# Designing a minibinder against an IPExxxVDY family protein

The target, an IPExxxVDY family protein from Hymenobacteraceae, ends in a phenylalanine. This residue offers a binder two things at once: an aromatic ring to lean on and a backbone terminus that can accept hydrogen bonds.

Target sequence: MRTHRLNIEYDYSFDLYGLVTSVKDYKLAWVLNRLLDLRLTKQKDLCYDLFGKDRLLISNFQYITEYSEVRLFRNRALGSPTLRKPFLLPDIKEYDYVLQITGAMQQLHPQELTKKLLRVPLVQYVKKFDPLTLKFKENLIF

Starting minibinder, 71 residues: DLLAFYRGLSFQQKKMLRQILEAMIEADEMERNGEEGTPEYKELVRQIAAYTVKFIVHVIKMRRIMSGSDQ

This is the structural model for those sequences.
């Protein structure tokens, strides 16, 4: 007896890293580009509509090829002192930036990637997260 | 034109579209095999319809999010 089922759930198999650093997003992107041989470029702010006409504006960089998607997000939203949860990922609000890696670049071993990131004196802390443990993981589905 | 549309989809969106197309191919094979009356076929068709709607809604949502604050 044969059955076919569409997988209706989003694919969360991407790699996800939180970064703690005091540097500005353009400097971090420049460092990441040199360290990982990327071409991260600044994009239009992501605009998530919230209840009551509020909006969550997220600064982001991306480098997209046929084989990989790499996205760097500032976790704290722009210009939103009155929002209750002014973060892309409130679950990890302690992290200043979120780095998402999908595709061929995931072949980099997490320990090696973490080591490379921590060698940058400007990066104070790095942690890899399982996206499935985050309540707001759907914000990372593009 | 159609190729340009596909190339503009994210990895998630391409995966969703591929799953829909694969399911549609399976439904066509079941039709050719005379299985249209089976519960398995009816469920597959319902799933294709539901997931196609989910895909379309997702694509529209992402276009709005990525276009920024422009109205």
């Amino acid at each position: 007896m044969r059955t076919h089922r569409l997988n209706i759930e989003y694919d969360y198999s991407f790699d996800l890293y939180g970064l703690v650093t005091s540097v500005k997003d353009y400097k971090l992107a420049w460092v990441l580009n040199r360290l990982l041989d990327l071409r991260l470029t600044k994009q239009k702010d992501l605009c998530y509509d919230l209840f009551g006409k509020d909006r969550l504006l997220i600064s982001n960089f991306q480098y997209i090829t046929e084989y990989s998607e790499v996205r760097l997000f500032r976790n704290r939203a722009l210009g939103s002192p009155t929002l209750r949860k002014p973060f892309l990922l409130p679950d990890i609000k302690e992290y200043d930036y979120v780095l998402q890696i999908t595709g061929a670049m995931q072949q980099l071993h997490p320990q090696e990637l973490t080591k490379k990131l921590l060698r940058v004196p400007l990066v104070q802390y790095v942690k890899k997260f399982d996206p499935l443990t985050l309540k707001f993981k759907e914000n990372l589905i593009f | 034109d159609l190729l340009a549309f596909y190339r503009g989809l994210s990895f998630q969106q391409k995966k969703m579209l591929r799953q829909i197309l694969e399911a549609m191919i399976e439904a066509d094979e079941m039709e050719r095999n005379g299985e249209e009356g089976t519960p398995e076929y009816k469920e597959l068709v319902r799933q294709i319809a539901a997931y196609t709607v989910k895909f379309i809604v997702h694509v529209i949502k992402m276009r709005r999010i990525m276009s920024g604050s422009d109205q």

All structures and binding effects described here are computed predictions, and none has been measured in an experiment.

At the start, binder residues S10, Q13, H58, M62 and M66 surround that phenylalanine, F142. The binder's second and third helices also meet the target's N-terminal stretch, from H4 to D11. Each mutant is made from the running best, initially the starting design, and compared with it. Substitutions carry forward only when they improve predicted binding.

## 1. M66S

Binder M66, in helix 3, rests against the target's F142. Carrying M66S, the binder is predicted to attach about as firmly as before. Serine gives up that contact and only grazes target K44 and L46, suggesting that the methionine's packing adds little.

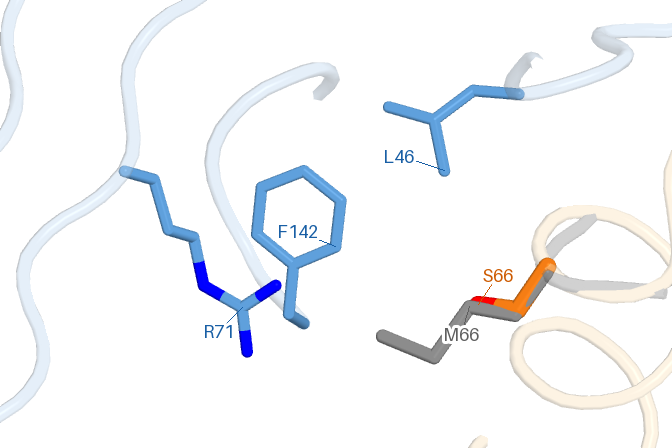
M66S near target L46, R71 and F142, with the old side chain in gray, the new one in orange and target residues in blue. Only one of the repeated predictions is pictured each time, with dashes for its possible hydrogen bonds; the discussion ignores those that don't recur across predictions.

## 2. Q13Y

Binder Q13 meets target F142 from helix 2. Here Q13Y lowers predicted binding. The mutant cannot be placed reliably on the target, so the cause is uncertain, though a rigid ring may be hard to fit beside F142.

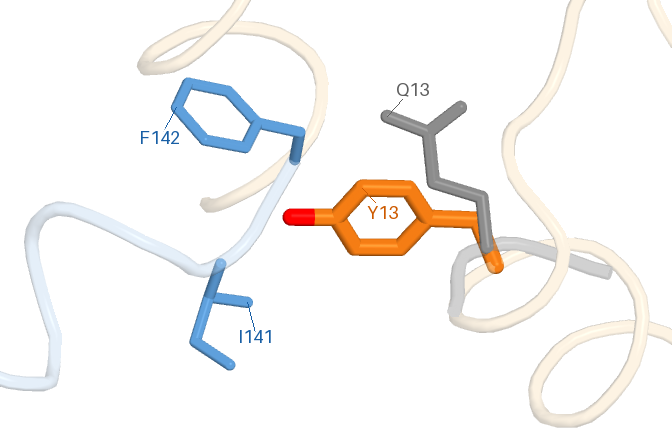
Q13Y beside target I141 and F142.

## 3. I65F

Binder I65, in helix 3, lies against the target strand of L46, C47 and Y48, with a backbone-to-backbone hydrogen bond to C47. It would seem that I65F leaves predicted affinity far lower. No trustworthy bound arrangement emerges. Perhaps the broad, stiff ring cannot settle against the strand while the backbones stay paired.

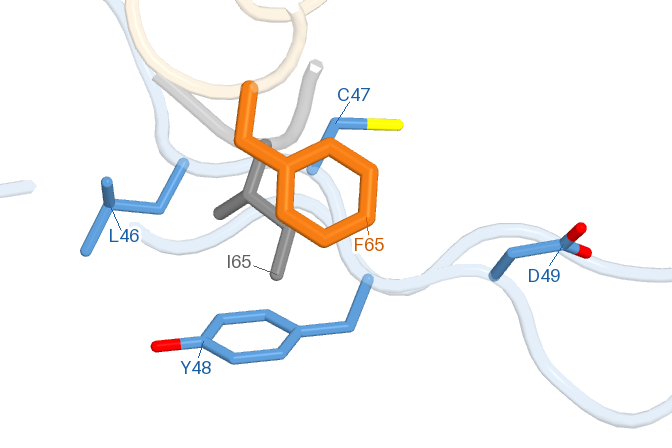
I65F with target L46, C47, Y48 and D49.

## 4. E26H

Binder E26, in helix 2, touches target H4 and forms a hydrogen bond with it. With E26H, the binder is expected to hold on with similar firmness. Histidine keeps the packing without the hydrogen bond, so that bond appears dispensable.

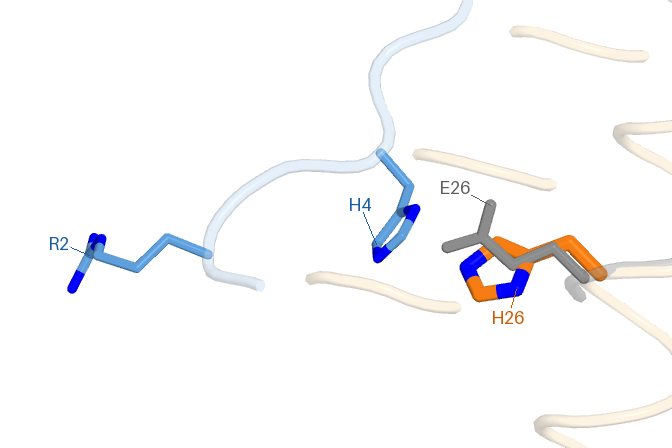
E26H near target R2 and H4.

## 5. Q47M/H58S

In the binder's helix 3, Q47 contacts target L6, while H58 sits against Y10, I141 and F142 and hydrogen-bonds to the F142 backbone. Here Q47M/H58S sharply lowers computed binding, leaving no dependable picture of the complex. Serine is probably too short to do the histidine's job, but the effects of the two substitutions cannot be separated.

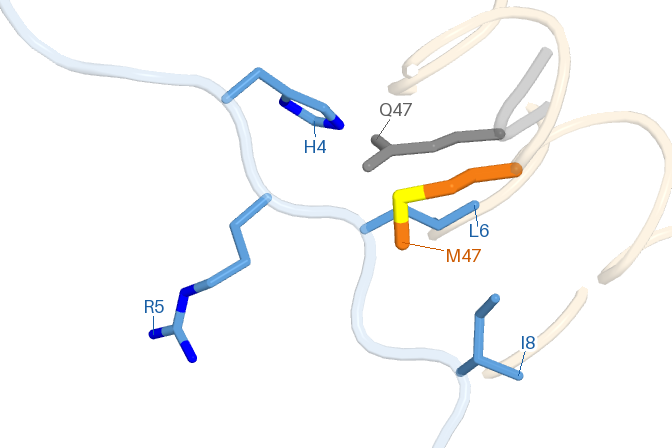
Q47M with target H4, R5, L6 and I8.

## 6. S69Q

S69, in the binder's tail, only brushes target C47 and R55. S69Q seems to leave modelled affinity about where it was. The longer glutamine reaches target L57, but a contact made from a presumably mobile tail may be worth little.

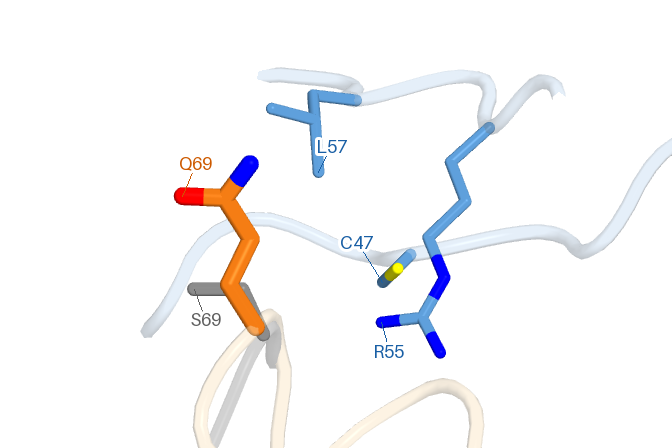
S69Q near target C47, R55 and L57.

## 7. K61R

Binder K61, in helix 3, has no lasting contact with the target. Carrying K61R, the binder is predicted to attach with much the same firmness. Arginine skims target Y48, E138 and N139, while binder E26 stops packing against H4. These changes may be minor, or may cancel out.

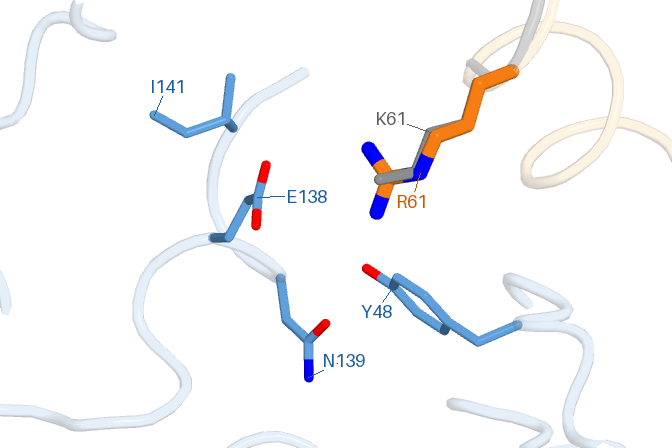
K61R with target Y48, E138, N139 and I141.

## 8. I65R

This substitution replaces the binder isoleucine lying along target L46, C47 and Y48. Here I65R raises predicted binding, and the mutant becomes the running best. Arginine keeps the backbone bond to C47 and rests on L46 and Y48, though it no longer packs against C47. Unlike phenylalanine, it has a flexible stem that may follow the strand while its charged tip finds polar surroundings.

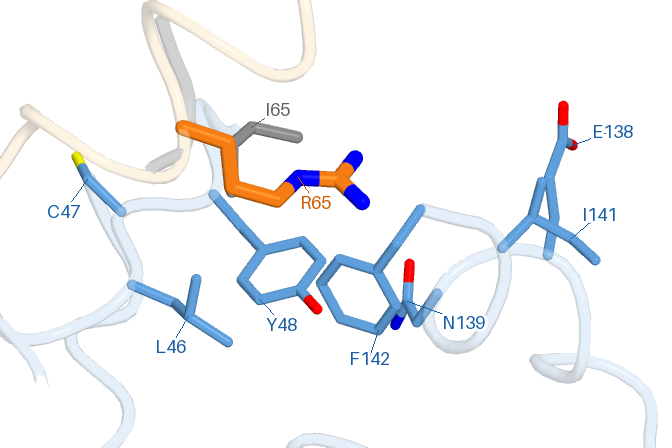
I65R among target L46, C47, Y48, I141 and F142.

## 9. E26L

In the running best, binder E26 forms a salt bridge with target R2. It would seem that E26L leaves computed affinity essentially unchanged. Leucine cannot form the bridge and leans on target H4 instead. As with histidine, a negative charge looks unnecessary here.

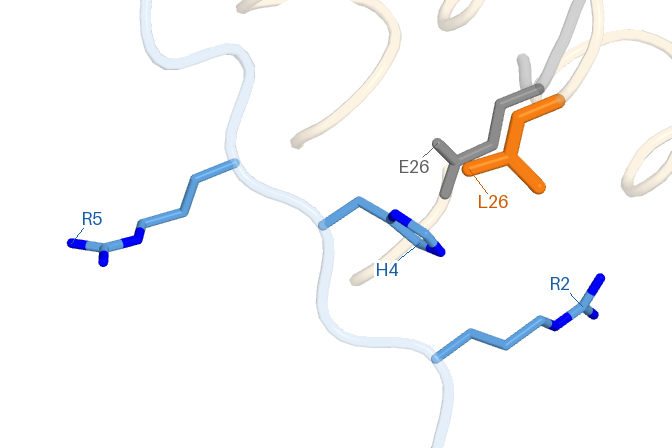
E26L near target R2, H4 and R5.

## 10. Q13I

Binder Q13 still lies against target F142. With Q13I, the binder is expected to attach about equally firmly. Isoleucine makes only glancing contact with F142, which suggests that tyrosine's earlier trouble comes from its bulk more than from the loss of glutamine.

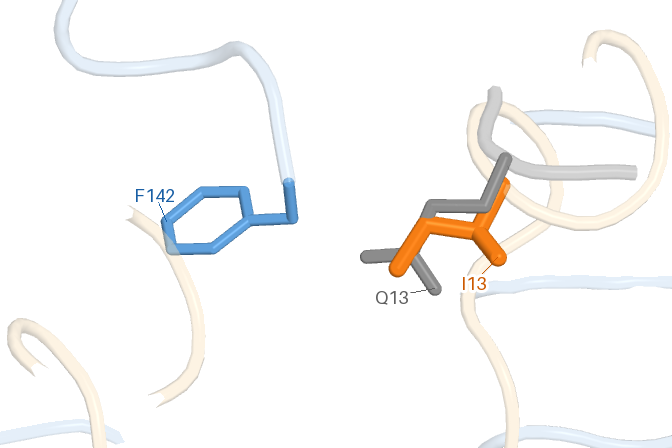
Q13I beside target F142.

## 11. H58R/G68Y

Binder H58 spans target Y10, I141 and F142, while G68, in the tail, scarcely reaches D45, C47 and R55. Here H58R/G68Y lowers modelled binding.

Arginine keeps the F142 backbone bond but packs only against I141, and the new tyrosine meets target C47 and L57. Elsewhere, binder Q12 loses I141, Y51 loses its bond to the N7 backbone, and R65 loses L46. The tail's gains may not cover these losses, though either substitution could be responsible.

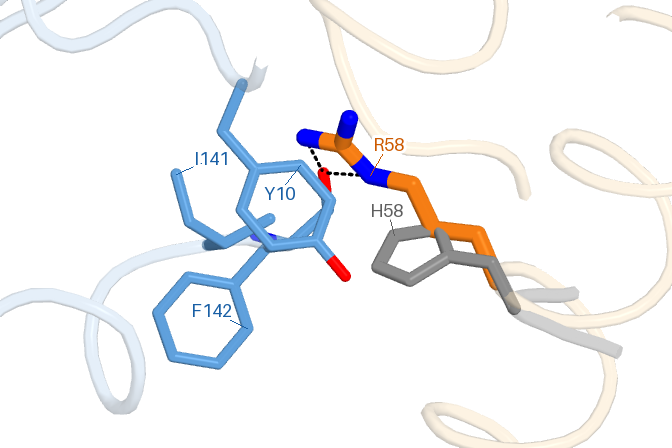
H58R with target Y10, I141 and F142.

## 12. F11Y

Binder F11, in helix 2, nestles against target residues E66 through E69, T102 and G103. F11Y appears to leave predicted affinity roughly where it was. Tyrosine keeps the backbone hydrogen bond to E69 and packs against just E69 and T102, so these may be the contacts that matter most.

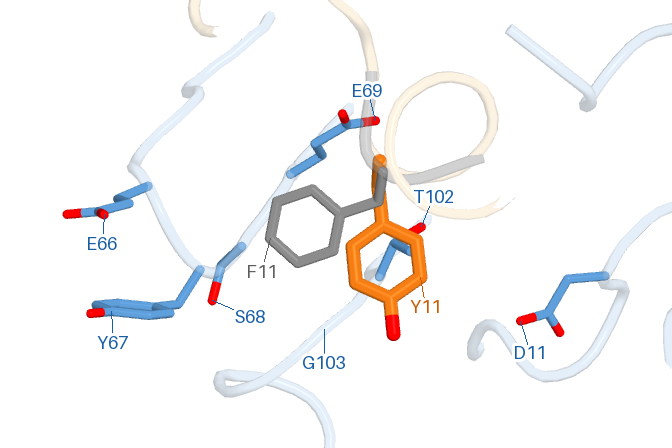
F11Y among target E66, Y67, S68, E69, T102 and G103.

## 13. M16R/S69E

Binder M16, in helix 2, has no consistent target partner in the running best, and S69 only grazes target K44, D45 and C47. Carrying M16R/S69E, the binder is predicted to attach less firmly.

Arginine reaches target I8 and glutamate reaches L57, but binder Y51 and K54 lose their bonds to the N7 and I8 backbone, and F11 loses E66. Since position 69 tolerates glutamine, a charge beside hydrophobic I8 is a plausible cause, though M16R is not tested alone.

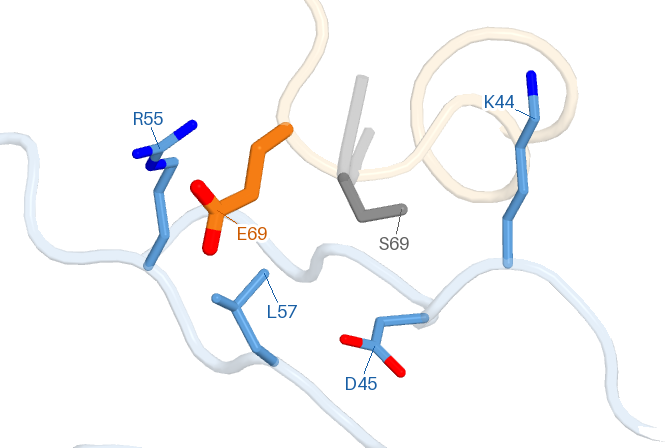
S69E near target K44, D45, R55 and L57.

## 14. R65M

Binder R65 rests on target L46 and Y48 and pairs backbones with C47. Here R65M lowers computed binding. Methionine keeps those contacts and adds packing with C47 and F142, while binder H58 loses target Y10. More hydrophobic contact at position 65 does not seem to replace whatever arginine's charged tip supplies.

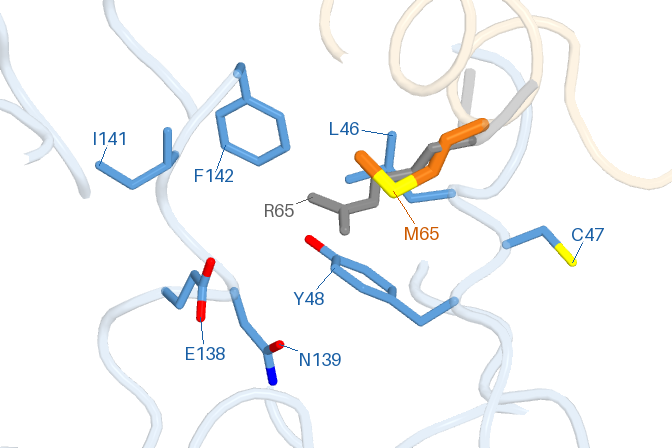
R65M among target L46, C47, Y48 and F142.

## 15. M66Q

Binder M66 continues to touch target F142. It would seem that M66Q leaves predicted affinity about level. Glutamine only brushes target K44, L46, R71 and F142. Together with the serine mutant, this suggests that close packing is optional here.

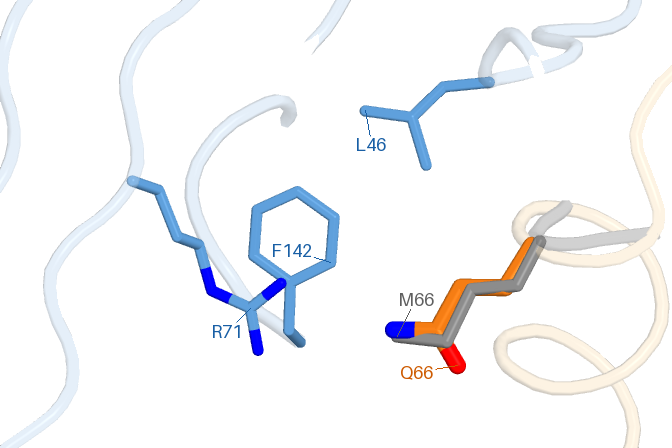
M66Q near target L46, R71 and F142.

## 16. S69D

Binder S69 makes faint contact with target K44, D45 and C47. With S69D, the binder is expected to hold about as firmly as before. Aspartate forms a salt bridge with target R55 and touches L57, but neighbouring binder D70 loses its bridge to K44. The tail apparently trades one charge pair for another.

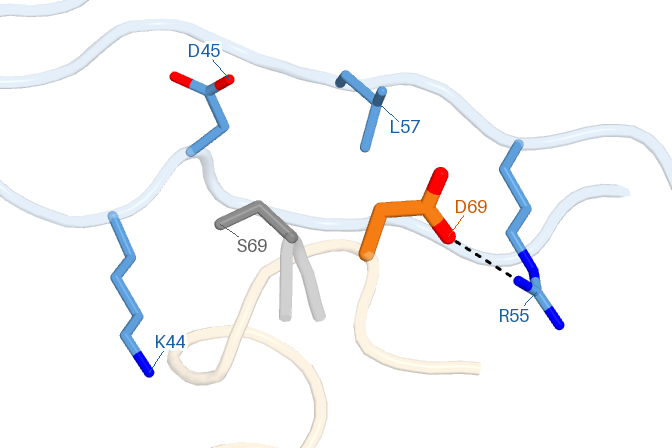
S69D with target K44, D45, R55 and L57.

## 17. M30Q

Binder M30, in helix 2, is only just in reach of target R2. Here M30Q keeps modelled binding about steady. Glutamine touches R2 just as lightly, so there is probably little to gain or lose in the exchange.

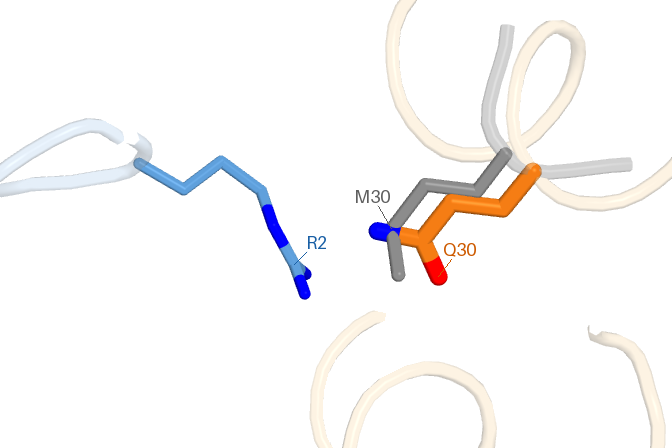
M30Q beside target R2.

## 18. Y51N

Binder Y51, in helix 3, covers target L6, N7 and I8 and hydrogen-bonds to the N7 backbone. It would seem that Y51N leaves predicted affinity higher, and it joins I65R in the running best.

Asparagine packs against L6 and I8 and bonds to the backbone of both. Its amide can both donate and accept hydrogen bonds, which suits an exposed backbone. Binder M16 and I20 also gain contact with I8, perhaps because the smaller side chain lets the target lie closer. These gains apparently outweigh binder K54 losing Y10 and H58 losing I141.

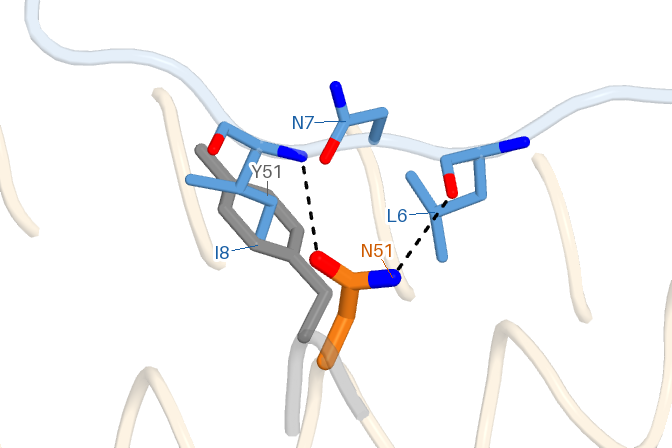
Y51N along target L6, N7 and I8.

## 19. L44F/Q47D

In the binder's helix 3, L44 touches target H4, while Q47 lies against R5 and L6 and bonds to the L6 backbone. Carrying L44F/Q47D, the binder is predicted to attach more firmly, and both substitutions are kept.

Phenylalanine spans H4 and R5. Aspartate preserves the glutamine's contacts and adds a salt bridge to R5. Binder E43 now also packs and pairs with R5, and Q19 reaches I8, although H58 loses Y10. Surrounding the target's arginine with a ring and negative charges probably explains the gain, but neither substitution can be credited alone.

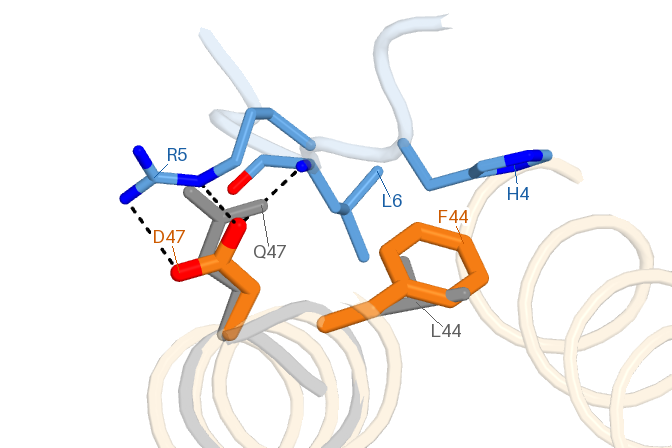
L44F/Q47D with target H4, R5 and L6.

## What this target wants from a binder

The best design overall carries L44F/Q47D/Y51N/I65R, and its predicted binding is far better than that of the start, with a confidently modelled interface.

Final sequence: DLLAFYRGLSFQQKKMLRQILEAMIEADEMERNGEEGTPEYKEFVRDIAANTVKFIVHVIKMRRRMSGSDQ

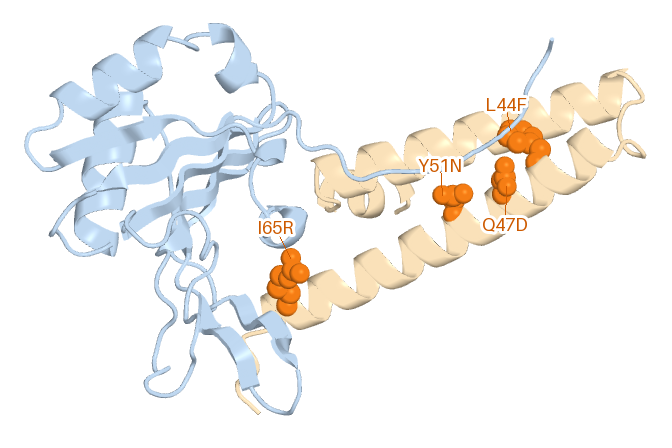
The whole final complex, with the target in pale blue, the binder in pale orange and the side chains of L44F/Q47D/Y51N/I65R as orange spheres.

Along the target's N-terminal stretch, the predictions favor polar side chains that bond to the backbone: binder D47, N51 and K54 hold L6 and I8, with compact asparagine preferred over tyrosine at 51. Binder M16, I20 and A23 supply nonpolar packing for the same target residues. Target charges meet their opposites, R5 with binder E43 and D47 beside the ring of F44, and D11 with binder K15.

At the target's C-terminus, binder S10 and H58 bond to the F142 backbone while M62 packs against that residue. Position 65 favors long, flexible, positively charged arginine, which in the final model lies on the target strand and also bonds to the I141 backbone. At binder position 11, either phenylalanine or tyrosine suits the patch around target E69 and T102.

The predictions argue against tyrosine at binder position 13 and phenylalanine or methionine at 65. Replacing H58 or putting arginine at 16 also looks risky, though that evidence comes only from double mutants. The single substitutions tried at 26, 30, 61, 66 and 69 make little predicted difference, even when they add a contact.